# Substitutions in a minibinder modelled against the SET domain of SET domain-containing protein 9

The target was the SET domain of SET domain-containing protein 9 from Pongo abelii: FSVAQATSSLISAGKGVFVTKGLVPKGAVVSMYPGTVYQKYEPIFFQSIGNPFIFRCLDGVLIDGNDKGISKVVYRSCNGRDRLGPLKMSDSTWLTSEIHNPLAVGQYVNNCSNDRAANVCYQEFDVPAVFPIELKQYLPNIAYSYDKHSPLRCVVLVALRDINQGEELFSNYY

The starting design was a minibinder of 64 residues: SHMAPAEIFEEITKLRFLMQLAEFILQMLEDMSAGGIDPESIRRLMRILRRYYAYLKRKLKALR

Backbone model:
């Protein structure tokens, strides 16, 4: 299956995420919530002001999925800091107009409503430090503080039911 | 030592998510290989990924 950003079916919602090809089976990981990962007590200063793309994990970890402004600059700075020669330590294509990683579109999934039931949910988990370093370039998350020996908090979007081609994704957002 | 049932469930869930991410990345690598993009580098990455996937399967089997 494939998913992509497009204009939402909700009036005035801006972008949404759609299944563009195939069927998404119940329980499948559809995408991830991209962005810079802040541990509990790490300073998220001006990035938080007026920022609707901050995902709050249950334990206080924050993921800043804003693809513009200071948030974009911070993500790129962290990615450049962690780079090992030609090897990037995260996907940064989600910050551009040419999104090549379908895992990196989750910040544009809209909230469910009375007229649009949720068909995905957010699930938190930690990518362990033993995850192959060469494959980190395909994950759309990077830690605000550098520590190659620590797990990386990630958030996946998981299908609550089979989702057909052409359907927009909707989540319970809090 | 011993894991509580809730800890076992959490670990299984984590392993399932990691396996699904690995499947996603493998599909991206296979698509790039079919497109002729640097096939030797892509084959190396696919080998690393398949080894990691096999590791995840063994870990999952050990918990069931």
């Amino acid at each position: 299956f494939s998913v992509a950003q497009a204009t939402s079916s909700l009036i005035s919602a801006g972008k949404g995420v759609f299944v563009t090809k195939g069927l998404v089976p119940k329980g499948a990981v559809v995408s991830m919530y991209p962005g810079t990962v802040y541990q509990k007590y790490e300073p998220i200063f001006f990035q938080s002001i007026g920022n609707p793309f901050i995902f709050r994990c249950l334990d206080g970890v924050l993921i800043d999925g804003n693809d513009k402004g200071i948030s974009k600059v911070v993500y790129r700075s962290c990615n450049g800091r962690d780079r090992l020669g030609p090897l990037k330590m995260s996907d940064s294509t989600w910050l551009t107009s040419e999104i090549h990683n379908p895992l990196a579109v989750g910040q544009y999934v809209n909230n469910c409503s009375n007229d649009r039931a949720a068909n995905v949910c957010y699930q938190e988990f930690d990518v362990p430090a033993v995850f192959p370093i060469e494959l980190k370039q395909y994950l759309p998350n990077i830690a605000y503080s550098y520590d190659k020996h620590s797990p990386l908090r990630c958030v996946v979007l998981v299908a609550l039911r089979d989702i057909n081609q052409g359907e927009e994704l909707f989540s319970n957002y809090y | 030592s011993h894991m509580a049932p809730a800890e076992i469930f959490e670990e299984i869930t984590k392993l399932r998510f990691l396996m699904q991410l690995a499947e996603f990345i493998l599909q991206m690598l296979e698509d790039m290989s079919a497109g002729g993009i640097d096939p030797e580098s892509i084959r190396r990455l696919m080998r690393i990924l398949r080894r990691y996937y096999a590791y995840l399967k063994r870990k999952l089997k050990a918990l069931r």

The site was largely hydrophobic. Helix 1 of the binder ran from the target's strand residues Q123, F125 and V156, past loop residues V29, N101 and L103, to the helical residue Y138. Helix 2 covered target F131, P132, E134 and L135. All structures, and all gains, losses and neutral results, were computed rather than measured. Each variant was made from, and compared with, the best design up to that point, called the template.

1. The substitutions F24N and L49D together made the modelled interaction stronger. In helix 1, F24 had rested against target F1, P102 and L103; the smaller, polar asparagine kept L103 and formed a hydrogen bond to target N101. In helix 2, position 49 touched target L135 both before and after. The hydrogen bond may have helped, but neither substitution was tested alone. Both were carried forward in the new template.

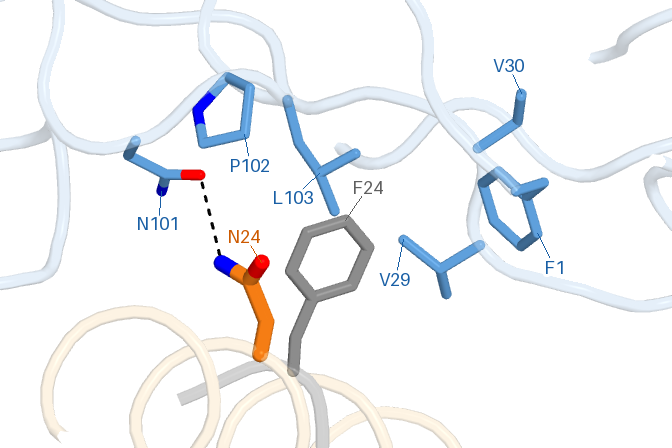
F24N is shown with the old side chain in gray, the new one in orange, and target residues including F1, N101, P102 and L103 in blue. The close-ups each come from a single predicted structure, whose polar contacts are dashed; the discussion ignores those that don't recur across predictions.

2. With I25M and M32I, the variant came out behind in the prediction. Methionine at binder position 25 retained target L135 and Y138 and also reached F131 and L139. Isoleucine at position 32 lost the contact with target Y138 and found no lasting replacement, while binder I48 left target P132. Wider packing at one position was therefore not enough to improve the design, and the template was kept.

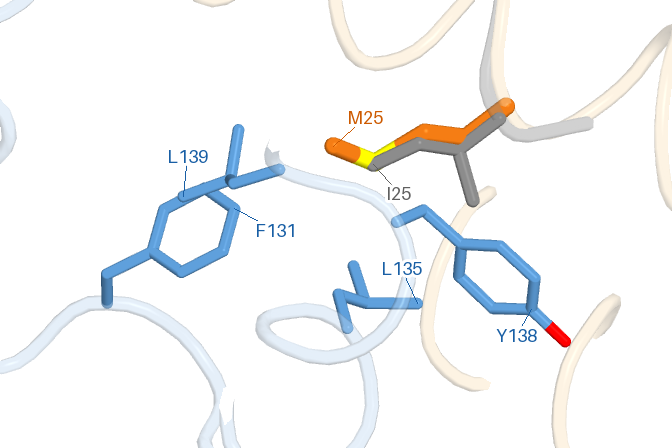
I25M is shown with target F131, L135, Y138 and L139.

3. L18W had a strongly negative predicted effect. The leucine had lain against target F125, V127 and P128, whereas tryptophan exchanged F125 for F131. Nearby, binder F17 lost target Q123 and V158 and gained target M32. The bulky indole probably could not be accommodated without disturbing the neighbouring packing of helix 1.

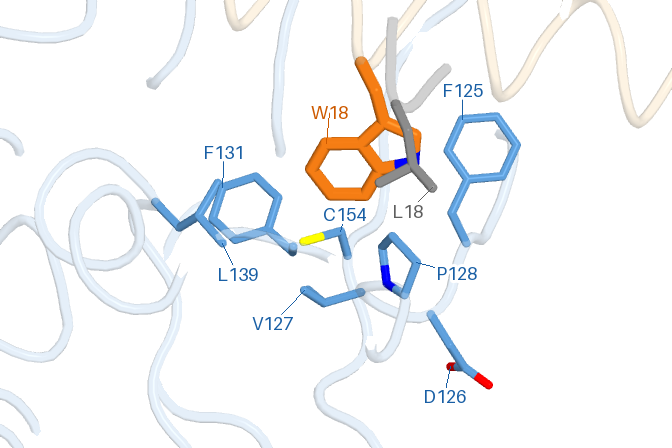
L18W is shown among target residues including F125, V127, P128 and F131.

4. M28I left the modelled interaction about as strong as before. The branched side chain stayed on target Y138 but traded N101 for P102 and L103. Binder N24 gained a hydrogen bond to the backbone of target V29, while some packing elsewhere lapsed, including that of binder M32 on target Y138. These changes may have offset each other, and the substitution was not retained.

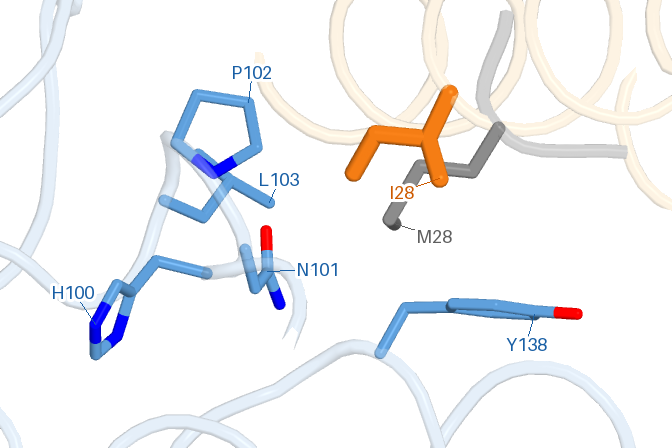
M28I is shown beside target H100, N101, P102, L103 and Y138.

5. Combining F17Y, N24W and I25Y made the modelled interaction much weaker. Binder Y17 kept the partners of the phenylalanine. W24 gave up the hydrogen bond to target N101 and lay against F1, P102 and L103, as F24 originally had. Y25 formed a hydrogen bond to the backbone of target Y138 but lost L135. Three enlarged side chains may have crowded this face of helix 1, although their separate effects were unresolved.

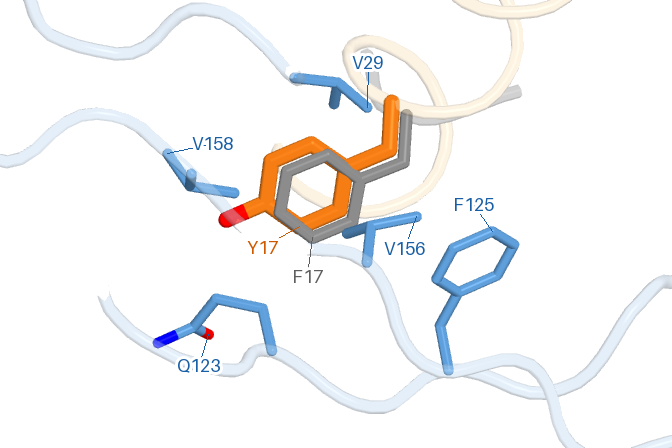
F17Y is shown with target V29, Q123, F125, V156 and V158.

6. The L18G variant came out roughly level with the template in the prediction. Removing the side chain left only a marginal contact with target F125 and none with V127 or P128. Binder L21 shifted from target M32 and F125 to L139, and binder I25 reached target F131. Taken with L18W, this suggested that position 18 tolerated lost packing far better than added bulk. Leucine remained in the template.

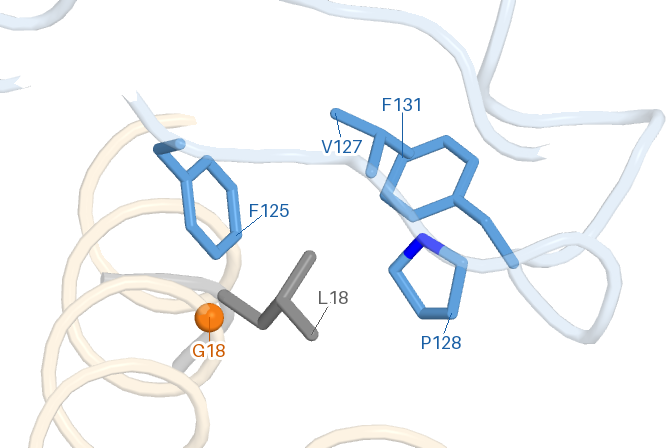
L18G is shown next to target F125, V127, P128 and F131.

7. For F17M, the predicted effect was essentially neutral. Methionine held on to target F125 and V158 but no longer reached V29, Q123 or V156. Elsewhere, binder K14 met target P128 and binder N24 bonded to the backbone of target V29. An aromatic ring thus appeared unnecessary at position 17 when a flexible hydrophobic chain took its place. The template was unchanged.

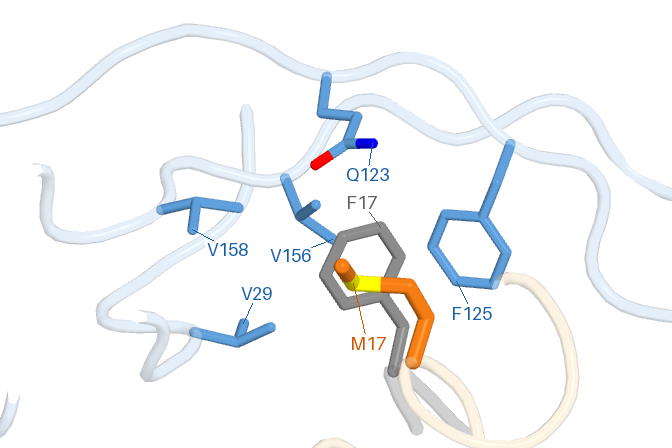
F17M is shown against target V29, Q123, F125, V156 and V158.

8. The variant carrying I25E, L45N and Y52M fell far behind in the prediction. It could not be placed reliably on the target, so no new contacts could be assigned. In the template, I25 had touched target L135 and Y138, L45 had met E134 and Y138, and Y52 had covered F131 and P132. A charge facing this hydrophobic patch was a plausible cost, but I25E was not isolated.

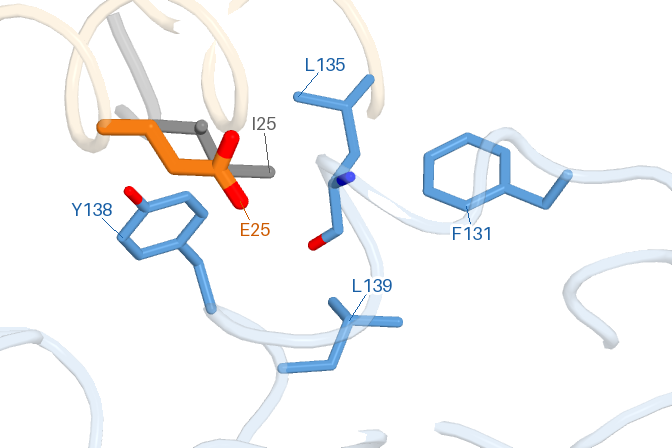
I25E is shown with target F131, L135, Y138 and L139.

9. Y52V made no appreciable difference to the modelled interaction. Valine kept target P132 and touched L135 in place of F131, which was picked up by binder I25. A small hydrophobic residue seemed sufficient at this point on helix 2, although it offered no advantage and was not carried forward.

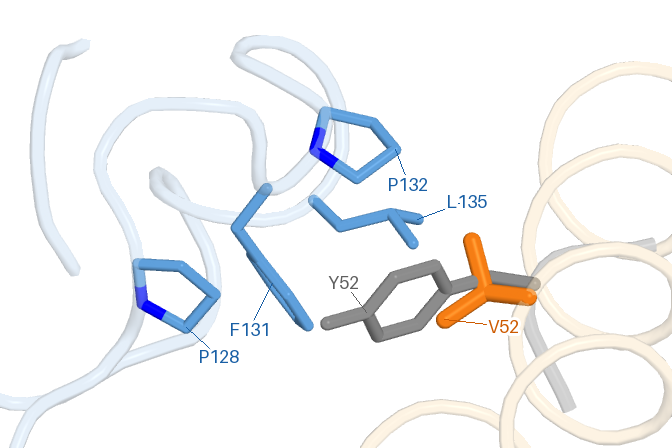
Y52V is shown beside target P128, F131, P132 and L135.

10. With Q20M, predicted binding stayed about the same. Glutamine had lain along target A28 and V29 and formed a hydrogen bond to the V29 backbone; methionine, lacking the amide, kept only the packing on V29. Binder L21 moved from target F125 to F131 and L139. The hydrogen bond was apparently either dispensable or compensated, and the template stood.

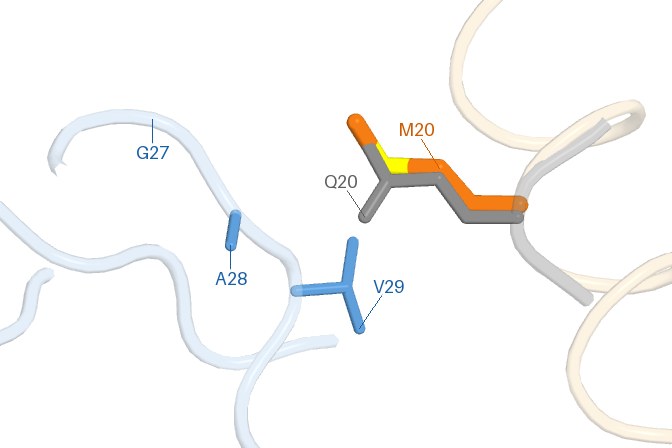
Q20M is shown with target G27, A28 and V29.

11. Pairing F17V with D49Y had a large negative effect in the prediction. No dependable arrangement of the complex emerged, so contacts could not explain the result. Valine may have been too short for the surface around target F125 and V156 that F17 had covered, or tyrosine too large beside target L135, where D49 had sat.

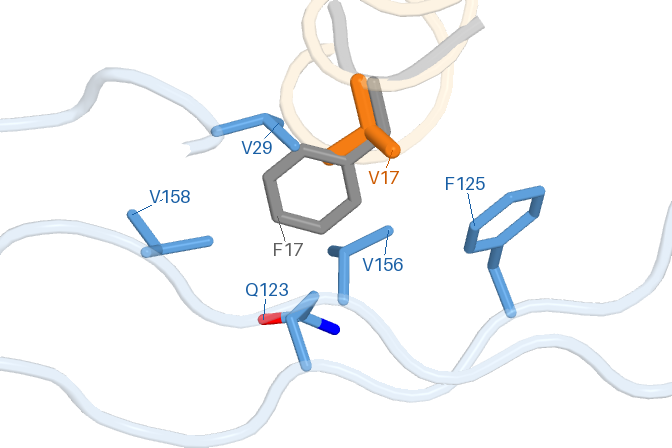
F17V is shown among target V29, Q123, F125, V156 and V158.

12. N24M was close to neutral in the prediction. Methionine lost the hydrogen bond to target N101, kept L103 and added a nonpolar contact with V29. Position 24 therefore did not seem to require that bond, which cautioned against crediting it with the gain in variant 1. Asparagine stayed in the template.

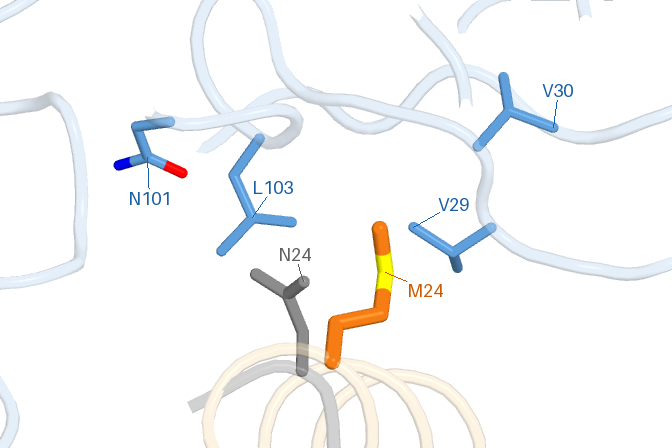
N24M is shown near target V29, V30, N101 and L103.

13. The modelled interaction became weaker with M32F and R44N. Phenylalanine at binder position 32 lay against target H100 instead of Y138. The short, uncharged N44 lost the salt bridge that arginine had made with target E134, and binder L45 also parted from E134. Either substitution could have loosened the hold on this target helix, and neither was kept.

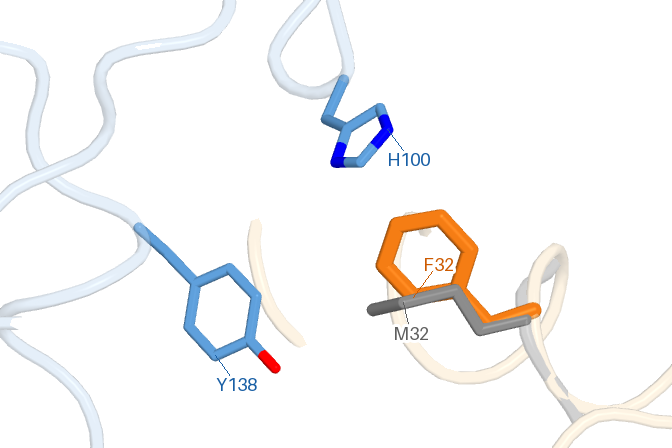
M32F in the binder is shown with target H100 and Y138.

14. F17G together with N24Y came out far behind in the prediction. Glycine only grazed target V29, giving up the strand residues Q123, F125, V156 and V158. Binder Y24 rested on target P102 and L103 without the hydrogen bond to N101. Uncovering the hydrophobic strand surface was a likely penalty, though the ring at position 24 may also have contributed.

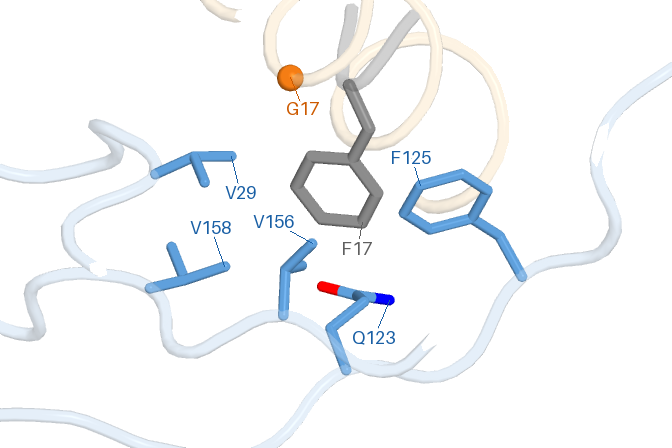
G17, from the substitution F17G, is shown with target V29, Q123, F125, V156 and V158.

15. Q20W and Y52L had a slightly negative predicted effect. Tryptophan lost the backbone hydrogen bond to target V29 and extended to target M32 and L103, which in turn lost contact with binder L21 and N24, respectively. L52 preserved the packing on target F131 and P132. The indole may have displaced its neighbours, but the small decline could not be assigned to it alone.

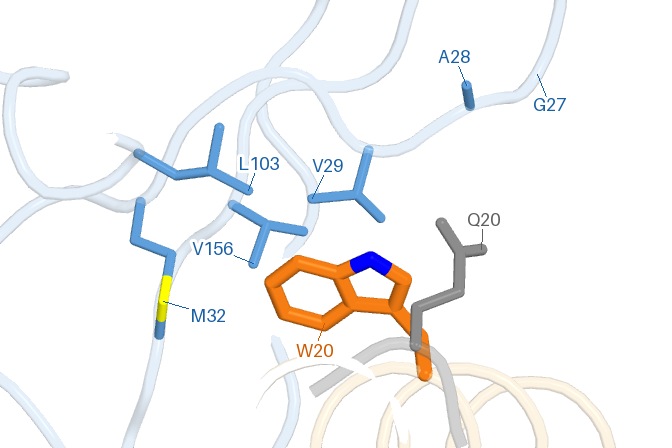
Q20W is shown among target residues including A28, V29, M32 and L103.

16. The combination of Q20M, R44K and L45K left predicted binding essentially unchanged. M20 again touched only target V29. K44, despite its positive charge, did not maintain the salt bridge to target E134, while K45 left E134 and formed a hydrogen bond to target Y138. The salt bridge appeared dispensable in this setting, and the template was retained.

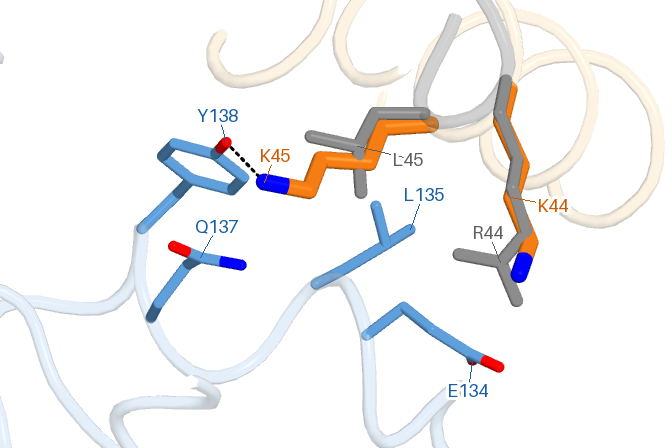
L45K and R44K are shown with target E134, L135, Q137 and Y138.

17. T13R made the modelled interaction slightly stronger. Threonine, in helix 1, had made no persistent contact, whereas the longer arginine formed hydrogen bonds to target Q123 and the backbone of E124. These polar contacts with the strand probably accounted for the modest gain, which came even though binder M28 and M32 drew away from target Y138. This variant became the template.

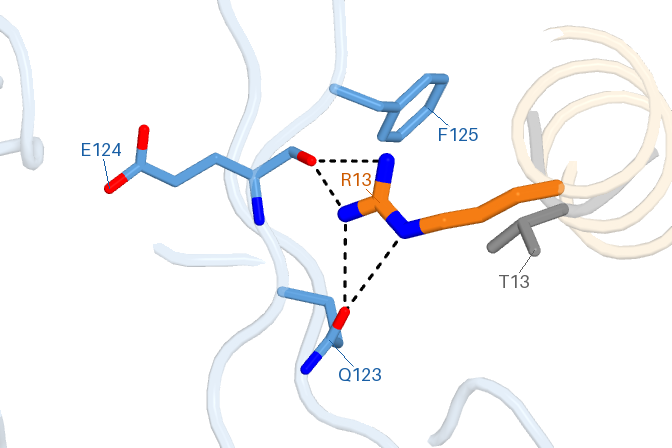
T13R is shown beside target Q123, E124 and F125.

18. With F17I, L21I and Y52F, the variant came out slightly ahead in the prediction. I17 kept target V29, Q123, F125 and V156 but not V158, and I21 kept target F125 while losing target M32 and L103. F52 added target V130 to F131 and P132. Binder Y55 also reached V130, and binder M28 regained target Y138. The gain may have reflected a small resettling of both helices, and all three substitutions were carried forward.

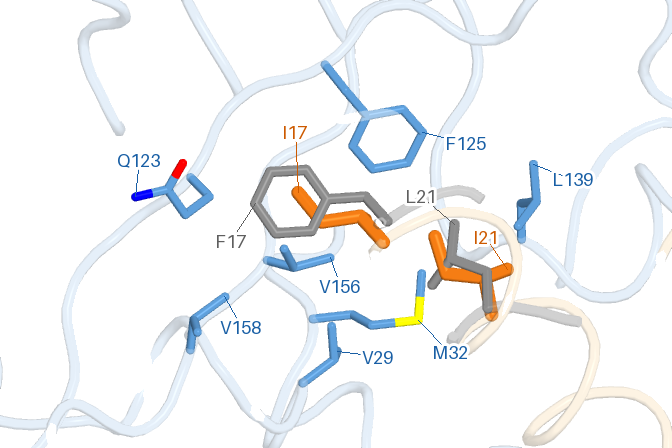
F17I and L21I are shown with target residues including V29, M32, Q123, F125 and V156.

Variant 18 was the best of the series. Carrying T13R, F17I, L21I, F24N, L49D and Y52F, it came out far ahead of the starting design in the prediction, with a confidently modelled interface. Its sequence was: SHMAPAEIFEEIRKLRILMQIAENILQMLEDMSAGGIDPESIRRLMRIDRRFYAYLKRKLKALR

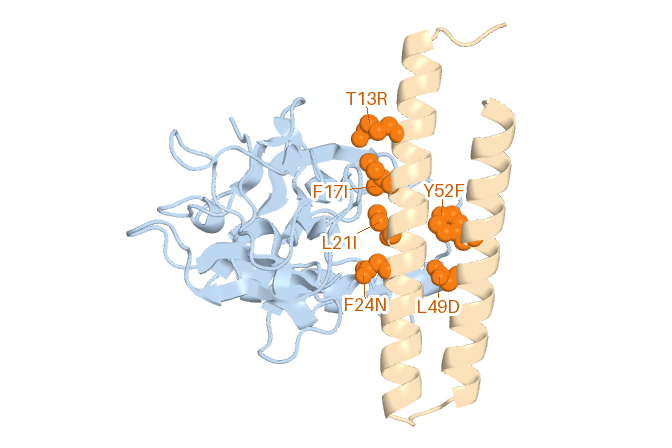
The whole final complex is shown with the target in pale blue, the binder in pale orange and the side chains that differ from the start as orange spheres.

Overall, the predictions favored a hydrophobic binder face with a few polar contacts. On helix 1, position 17 covered the target strands around F125 and V156 and suited a substantial nonpolar side chain: phenylalanine, methionine or isoleucine. Leucine or isoleucine at position 21 also met target F125, while binder I25, M28, L29 and M32 gathered around target Y138. Arginine at position 13, reaching target Q123 and E124, was the only substitution that helped when made alone, and its benefit was slight. Binder Q20 and N24 supplied hydrogen bonds to the target loops, although methionine served about equally well at either position.

On helix 2, the favored design placed L45, I48 and D49 against the target stretch from P132 to L135, with F52 and Y55 over the loop around target V130. Position 52 accepted valine as well as an aromatic ring, and the salt bridge from position 44 was not essential. The clearest feature to avoid was tryptophan at binder position 18. On the weaker evidence of combined substitutions, the predictions also disfavored glycine or valine at position 17, aromatic rings at position 24, and the replacements tried for binder I25 and M32.